The antibody Fv studied here covers a mostly helical surface of a YlxR domain-containing protein from an unclassified Candidatus Epulonipiscium, reaching onto a nearby strand and loops. All structures and binding changes come from computation, and none has been measured.

Target sequence: MKDKQELIRVVRSNMGTVSIDFTGKSPGRGAYICNNLDCLQRAIKTRGLERSFKTAVPKCIYEELLRQGSV

Starting antibody: VH: QVQLVESGGGVVQPGRSLRLSCAASGFTVSNYMMHWVRQAPGKGLEWVAVMAQIESFKDYVDSVKGRFTISRDNSKNTLYLQMNRLRAEDTAVYYCAREPNGRFRRGGPYYYYLMDVWGQGTTVTVSS VL: DIQMTQSPSSLSASVGDRVTITCRASQGNRRSFGWYQQKPGKAPKRLIYAASNLASGVPSRFSGSGSGTEFTLTISSVQPEDFVTYYCLQASGLRSTFGGGTKVEIK

Predicted complex (target, then binder):
């Protein structure tokens, strides 16, 4: 049986704050990363979140996403 | 049977170097955040260093920055701590520890497990 | 950097007593807060993670609570094997910070 990957939503609020959206319903512009190490590595390498949000993404967001890496 | 075994401790003079090893079995070291924690004689625990699943994500306690380097060899399933320019205050038992990945599901609880598996430690003594 | 103030540094108790240990974090995060036990000459053992979740194999007399910047470990009825040292821990970014420790001694 194939594992289902869940997407992690990262949100930029109207005030410009970037955070991980644990509920999936936080208001703001969303960007999605699949929940595995390869996806995270590609997103970091390509600066995918920065391009999507058109702003800097705090390093702590990436650090938190790493604690959710593959199992 | 998840296990961590540290080695490479010893008695050295100030200014010298040591490399500690942490051999892992029962799991793949590159899939976990891996830590070094030390304890000076009669003192509390002090977190020393971490390497994340992605090798470029690493950090150190300020007192060892520039002197200590955390690394791993995935083919040997082993974590390392290179300790240069050792000082008397680096004298401690050094533990290797594993942090399992946190679990995320949308709409569910999110938390960190912290360090769950520890080695027995290896002793480093820095004295003249 | 997160500062952790653990209190008391030591305490005395009799078997069966309720014991409470407190940690104050300069910036609290209950999702990354935990408690460890350490017996002399041994590696630490995780007791509590996420402020209140009991780790596998840990007796139910141990419980954790707290939010904001203040967290507690409670032993509801201390047993002979519990007269050891306890540490709080909080992760922040890639770093982790231990409290100073609490030695629980037999009266």
């Amino acid at each position: 049986m194939k594992d289902k990957q869940e997407l992690i939503r990262v949100v930029r609020s109207n005030m410009g704050t970037v955070s991980i959206d644990f509920t999936g319903k936080s208001p703001g512009r969303g960007a999605y990363i699949c929940n595995n190490l390869d996806c995270l590595q590609r997103a970091i390498k390509t600066r995918g979140l920065e391009r999507s949000f058109k702003t800097a993404v705090p390093k702590c967001i990436y650090e938190e996403l790493l604690r959710q890496g593959s199992v | 049977q998840v296990q961590l075994v540290e080695s490479g401790g010893g008695v050295v003079q100030p200014g010298r170097s040591l490399r500690l090893s942490c051999a892992a079995s029962g799991f793949t070291v590159s899939n976990y955040m891996m830590h070094w924690v030390r304890q000076a004689p009669g003192k509390g625990l002090e977190w020393v260093a971490v390497m994340a699943q992605i090798e470029s994500f690493k950090d150190y306690v300020d007192s060892v920055k520039g002197r200590f380097t955390i690394s791993r060899d995935n083919s040997k399933n082993t974590l390392y701590l290179q300790m240069n320019r050792l000082r008397a205050e680096d004298t401690a038992v050094y533990y290797c520890a594993r942090e399992p990945n946190g679990r995320f599901r949308r709409g569910g609880p999110y938390y960190y497990y912290l360090m769950d598996v520890w080695g027995q430690g290896t002793t480093v003594t820095v004295s003249s | 950097d997160i500062q952790m103030t653990q209190s008391p540094s030591s305490l005395s108790a009799s078997v069966g007593d309720r014991v409470t240990i407190t940690c104050r974090a300069s910036q609290g995060n209950r999702r990354s807060f935990g408690w460890y036990q350490q017996k002399p000459g041994k590696a630490p053992k995780r007791l509590i993670y996420a402020a209140s979740n009991l780790a596998s194999g840990v007796p139910s007399r141990f419980s954790g609570s707290g939010s904001g910047t203040e967290f507690t470990l409670t032993i509801s009825s201390v047993q002979p094997e519990d007269f050891v040292t306890y540490y709080c821990l909080q992760a922040s970014g890639l770093r982790s910070t231990f409290g100073g420790g609490t030695k629980v001694e037999i009266k």

Numbering runs sequentially along each chain. Antibody residues are marked heavy or light, and all others belong to the target. The covered surface includes Leu37, Gln41 and Ile44 on one helix, the stretch from Tyr62 to Gln68 on another, and Ile8 and Phe22 beyond them. Each mutant is made from, and compared with, the best design so far.

If the antibody carried heavy F57L + heavy Y112E, would its binding get stronger? No, it is predicted to weaken. Heavy Phe57 in CDR-H2 rests against Ile44, Tyr62 and Leu66, and heavy Tyr112 in CDR-H3 against Arg67. The mutant cannot be placed reliably, so its contacts are unknown, but losing aromatic surface at either site could be the cost.

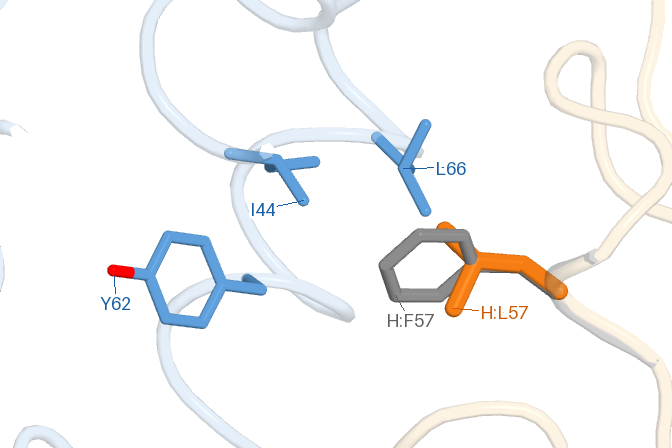
Heavy F57L overlaid on the earlier pose near Ile44, Tyr62 and Leu66, with the old side chain gray, the new one orange and target residues blue. Here and below, any dashes link polar atoms that lie close in one sampled model; only those that persist from model to model count as bonds in the text.

Is heavy R106P + light S96N better, worse or equivalent? Equivalent, by prediction, so it is not kept. Heavy Arg106 only grazes Glu6, Leu7 and Gly24, and proline similarly grazes Lys4, Gln5 and Leu7. Light 96 brushes Arg67 either way. Heavy Asn101 loses its hydrogen bond to the Ser70 backbone at no evident net cost.

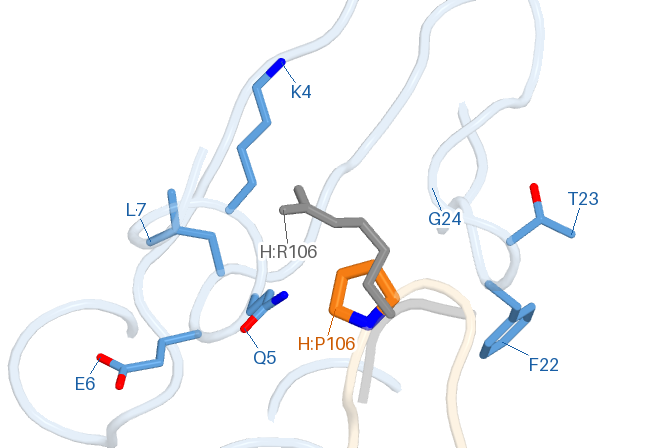
Heavy R106P near the target's Lys4 to Leu7 and Phe22 to Gly24.

Does heavy I54K + light R31S affect binding? It seems to: predicted binding weakens. Heavy Ile54 lies against Leu37, Gln41 and Leu66, and light Arg31 against Phe22. No dependable pose emerges for the mutant. Lysine may suit that largely greasy patch poorly, and serine may be too short to reach Phe22.

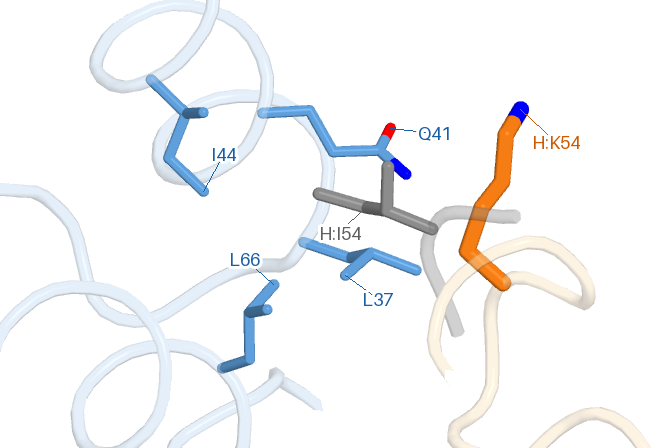
Heavy I54K beside Leu37, Gln41, Ile44 and Leu66.

How does predicted affinity change with light R31M + light L94Y? It falls. Light Arg31 again gives up its charge beside Phe22, while light Leu94, which leans on Glu63, becomes a bulkier ring. The mutant's placement is uncertain, and either edit could be responsible.

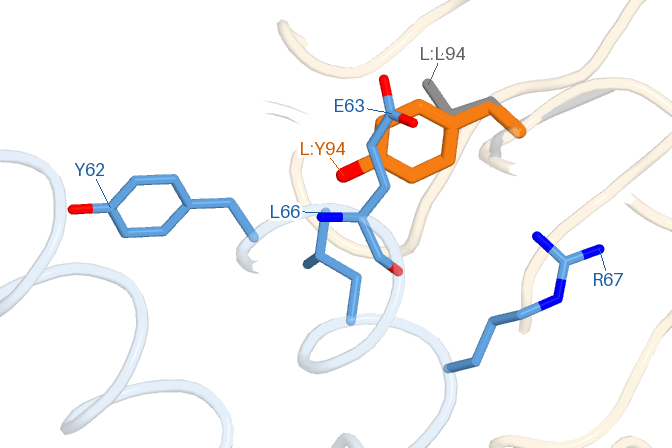
Light L94Y overlaid on the earlier pose near Tyr62, Glu63, Leu66 and Arg67.

What happens to binding with heavy M33Y + heavy A52S? It improves in the model, and both edits are carried forward. Heavy Met33 in CDR-H1 touches Arg67. Tyrosine keeps that contact, extends it to Leu66 and hydrogen-bonds to the Glu63 backbone, while heavy Gln53 also settles against Leu66. Heavy 52 merely brushes Leu66 before and after, so the tyrosine's ring and hydroxyl are the likelier cause, though the edits are not separated.

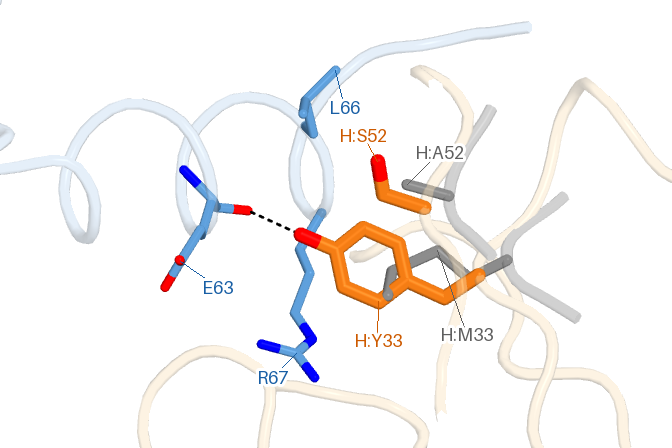
Heavy M33Y + heavy A52S beside Glu63, Leu66 and Arg67.

Does heavy F57Y + light G93P help or compromise recognition? Predicted recognition is compromised. Heavy Tyr57 keeps phenylalanine's neighbors, Ile44, Lys59, Tyr62, Glu63 and Leu66. Light Pro93 retains the backbone hydrogen bond to Arg67 and adds contact with Glu63. Hydrogen bonds even appear from heavy Tyr110 to Gln68 and from the light Ser92 backbone to Arg67, so the contacts do not explain the decline.

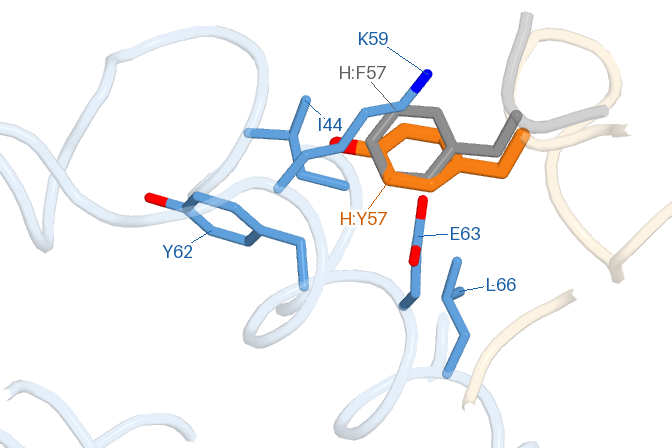
Heavy F57Y among Ile44, Lys59, Tyr62, Glu63 and Leu66.

If the antibody carried light S92L + light G93E, would it bind more strongly? Yes, it is predicted to, and this becomes the best design so far. Light 92 in CDR-L3 has no stable target contact in either form. Light Glu93 keeps the backbone bond to Arg67 and reaches Cys60, although its charge lies close to the like charge of Glu63. Heavy Asn31 now meets Leu37, and the heavy Gln53 backbone bonds to Gln41. A better overall fit may outweigh the repulsion.

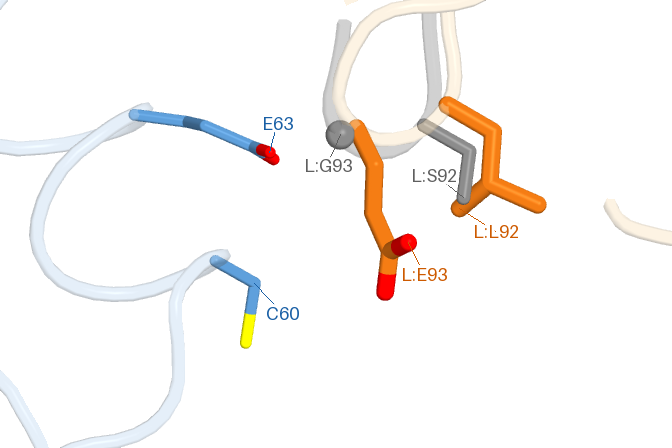
Light G93E + light S92L, with the target's Cys60 and Glu63.

Does heavy F57Q + light E93H make a better, worse or equivalent binder? A worse one, by prediction. Light His93 keeps the Cys60 and Arg67 contacts and removes the like charge near Glu63. But where heavy Phe57 presses on Lys59, Tyr62, Glu63 and Leu66, glutamine only skims Tyr62, Glu63 and Leu66. That lost packing is the more plausible cause.

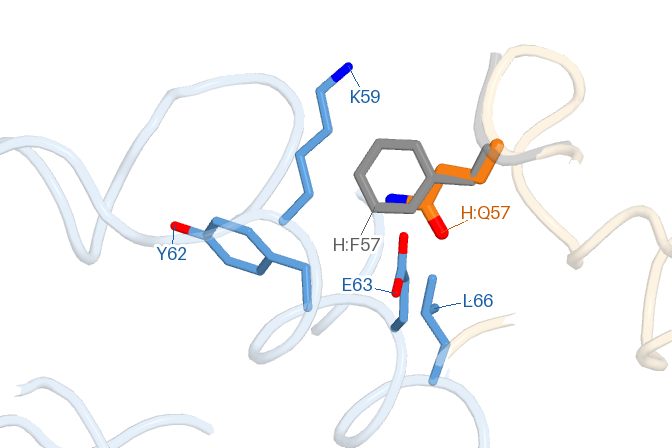
Heavy F57Q beside Lys59, Tyr62, Glu63 and Leu66.

Does heavy Y33A + heavy S56N make a difference? It appears to: predicted binding weakens greatly, and the mutant has no reliable pose. Alanine has neither the ring that heavy Tyr33 lays on Leu66 and Arg67 nor the hydroxyl to bond with Glu63. Heavy Ser56 only grazes Lys59, which points to the tyrosine as the larger loss.

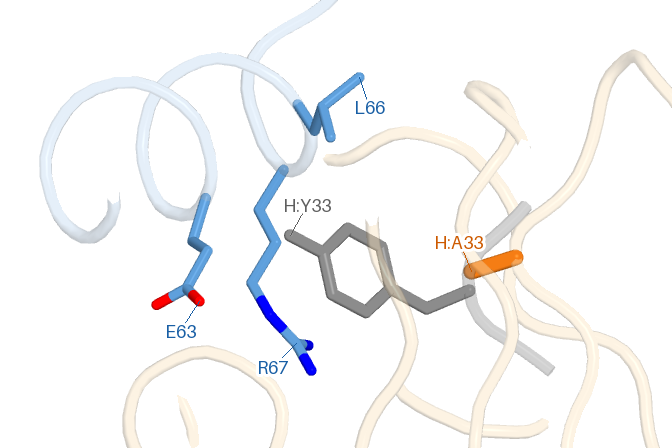
Heavy Y33A beside Glu63, Leu66 and Arg67.

What change in predicted affinity follows heavy Y32F + heavy Y33D? It falls sharply, again without a trustworthy pose. Heavy Tyr32 makes no lasting target contact, so suspicion rests on heavy 33. Aspartate might seem a partner for Arg67, but it is short, lacks the ring and could bring negative charge near Glu63.

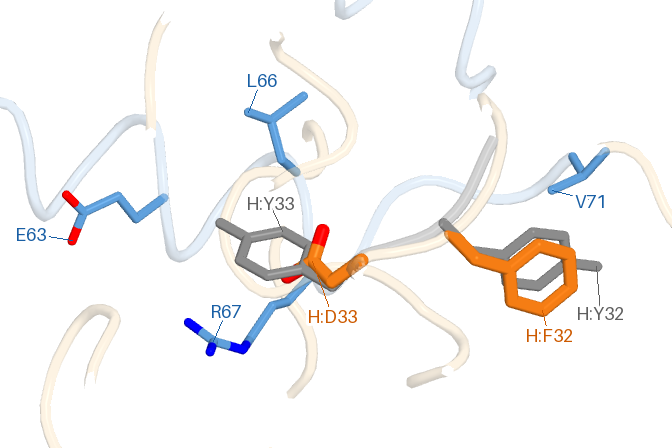
Heavy Y33D + heavy Y32F overlaid on the earlier pose near Glu63, Leu66, Arg67 and Val71.

What happens if we go with heavy R103T + heavy F104S? Predicted binding gets much weaker. Heavy 103 just brushes Gln68 either way. Heavy Phe104 sits against Ile8 and Phe22, whereas serine leaves them and only grazes Asn35 and Gln68. Heavy Asn101 gains contact with Gly69, but heavy Asn31, Gln53 and Ile54 lose contacts with Leu37, Gln41 and Ile44, respectively. This suggests that the ring helps seat the whole antibody.

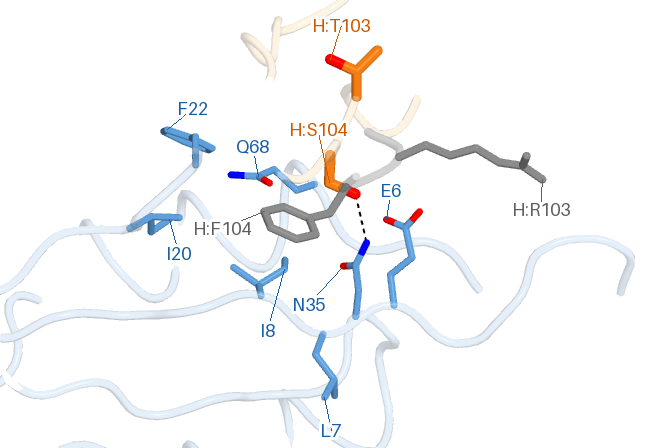
Heavy F104S + heavy R103T near Ile8, Phe22, Asn35 and Gln68.

Does heavy Y33T + heavy F104V help or compromise recognition? The model finds it severely compromised and gives no convincing pose. Small, branched side chains replace both the ring against Leu66 and Arg67 and the ring against Ile8 and Phe22. They probably cannot span the same surfaces, but the loss cannot be divided between them.

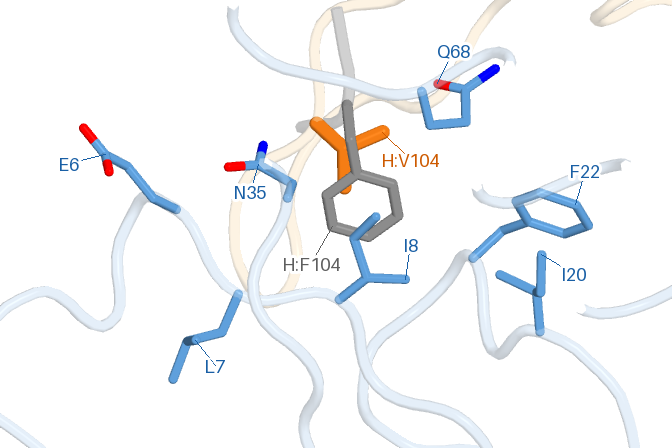
Heavy F104V near Ile8, Phe22 and Gln68.

If the antibody carried heavy S56K + heavy F104I, would binding strengthen? No, it is expected to weaken instead. Heavy 56 shifts from grazing Lys59 to grazing Ile44. Heavy Ile104 keeps Ile8 and Phe22 and adds Gln68, yet the same contacts with Leu37, Gln41 and Ile44 vanish as with serine. Isoleucine may replace the ring's greasiness but not its shape, although the lysine could also contribute.

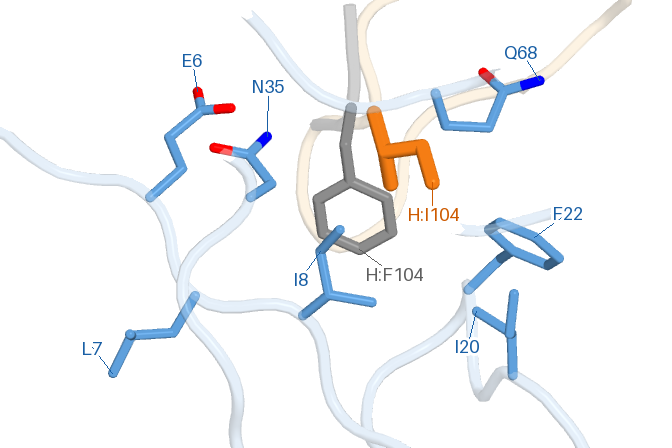
Heavy F104I near Ile8, Phe22 and Gln68.

Is heavy S52A + light S96N better, worse or equivalent? Better, by prediction, and both edits are kept. Heavy 52 returns to its original alanine and still only brushes Leu66, while light 96 has no stable target contact before or after. Hydrogen bonds from heavy Gln53 to Gln41 and from heavy Tyr112 to Glu64 disappear, so the contacts leave this gain unexplained.

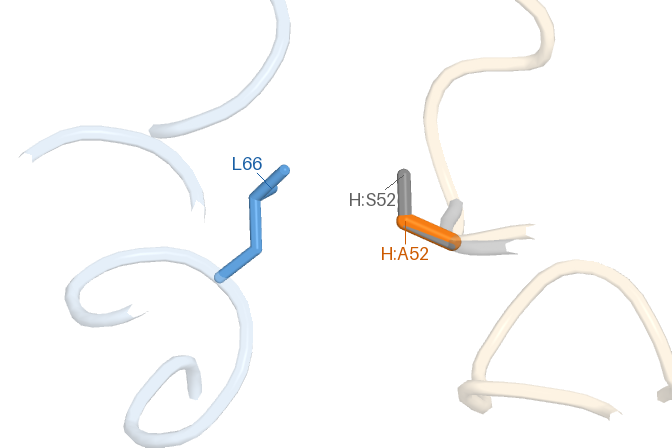
Heavy S52A beside Leu66.

Does heavy R106P + heavy G108Y affect binding? It doesn't appear to in the model, and it is not kept. In the best design so far, heavy Arg106 bonds to the Leu7 backbone and rests on Thr23 and Gly24, whereas proline only skims Glu6 and Phe22. Heavy Tyr108 brushes Phe22, where glycine had no lasting contact. Heavy Tyr110 gains a hydrogen bond to Glu64 and heavy Tyr112 leans on it, perhaps offsetting the loss.

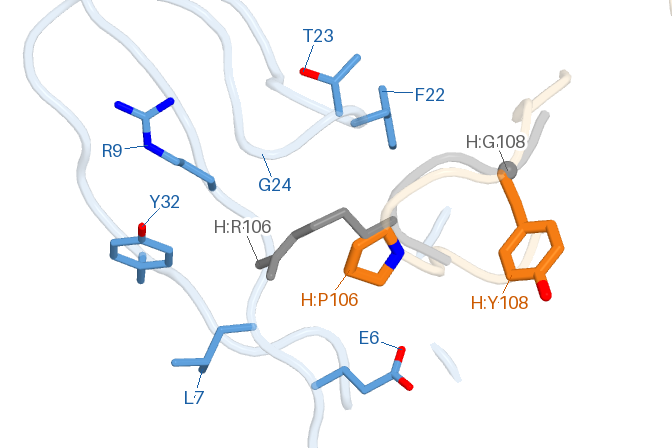
Heavy R106P + heavy G108Y near Glu6, Leu7, Phe22, Thr23 and Gly24.

How does predicted affinity respond to heavy R103I + heavy Y112H? It holds steady, so the best design so far stays. Heavy 103 still only grazes Gln68. Heavy His112 lies against Arg67 as tyrosine does and adds a hydrogen bond to it, suggesting that either ring can serve.

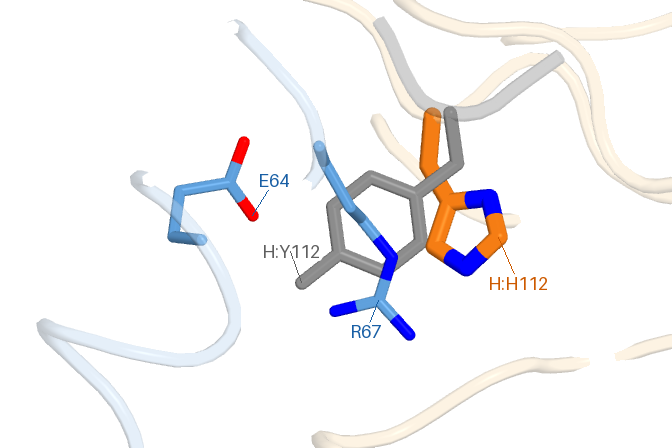
Heavy Y112H beside Glu64 and Arg67.

The best design overall carries heavy M33Y + light S92L + light G93E + light S96N. It is predicted to bind far better than the starting antibody, with moderate confidence in the modelled interface.

Final antibody: VH: QVQLVESGGGVVQPGRSLRLSCAASGFTVSNYYMHWVRQAPGKGLEWVAVMAQIESFKDYVDSVKGRFTISRDNSKNTLYLQMNRLRAEDTAVYYCAREPNGRFRRGGPYYYYLMDVWGQGTTVTVSS VL: DIQMTQSPSSLSASVGDRVTITCRASQGNRRSFGWYQQKPGKAPKRLIYAASNLASGVPSRFSGSGSGTEFTLTISSVQPEDFVTYYCLQALELRNTFGGGTKVEIK

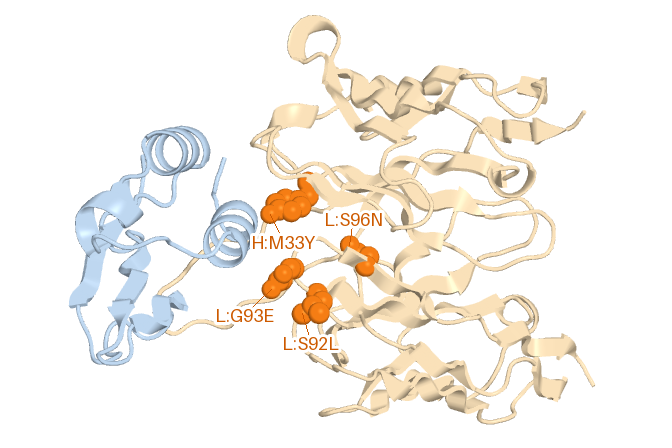
The whole final complex, with the target pale blue, the antibody pale orange and side chains that differ from the start as orange spheres.

What does this target want from a binder? The predictions favor surrounding Arg67, with a salt bridge from heavy Glu99, backbone hydrogen bonds from heavy Gly102 and light 93, and rings at heavy 33 and 112. They favor tyrosine at heavy 33, where it also engages Glu63 and Leu66, phenylalanine at heavy 57 against Tyr62 and Leu66, and phenylalanine at heavy 104 against Ile8 and Phe22. They also support keeping hydrophobic heavy Ile54 near Ile44 and Leu66, light Leu94 beside Glu63, and light Arg31, which ends up in a salt bridge with Glu64. Glutamate is accommodated at light 93, and heavy 103, 106 and 108 look permissive.

Because every mutant pairs two edits, these preferences are inferences. The predictions argue most strongly against shrinking the aromatic side chains at heavy 33 and 104, and also against replacing heavy Phe57 or putting a charge at heavy 54. Extra hydrogen bonds alone are no assurance of better predicted binding.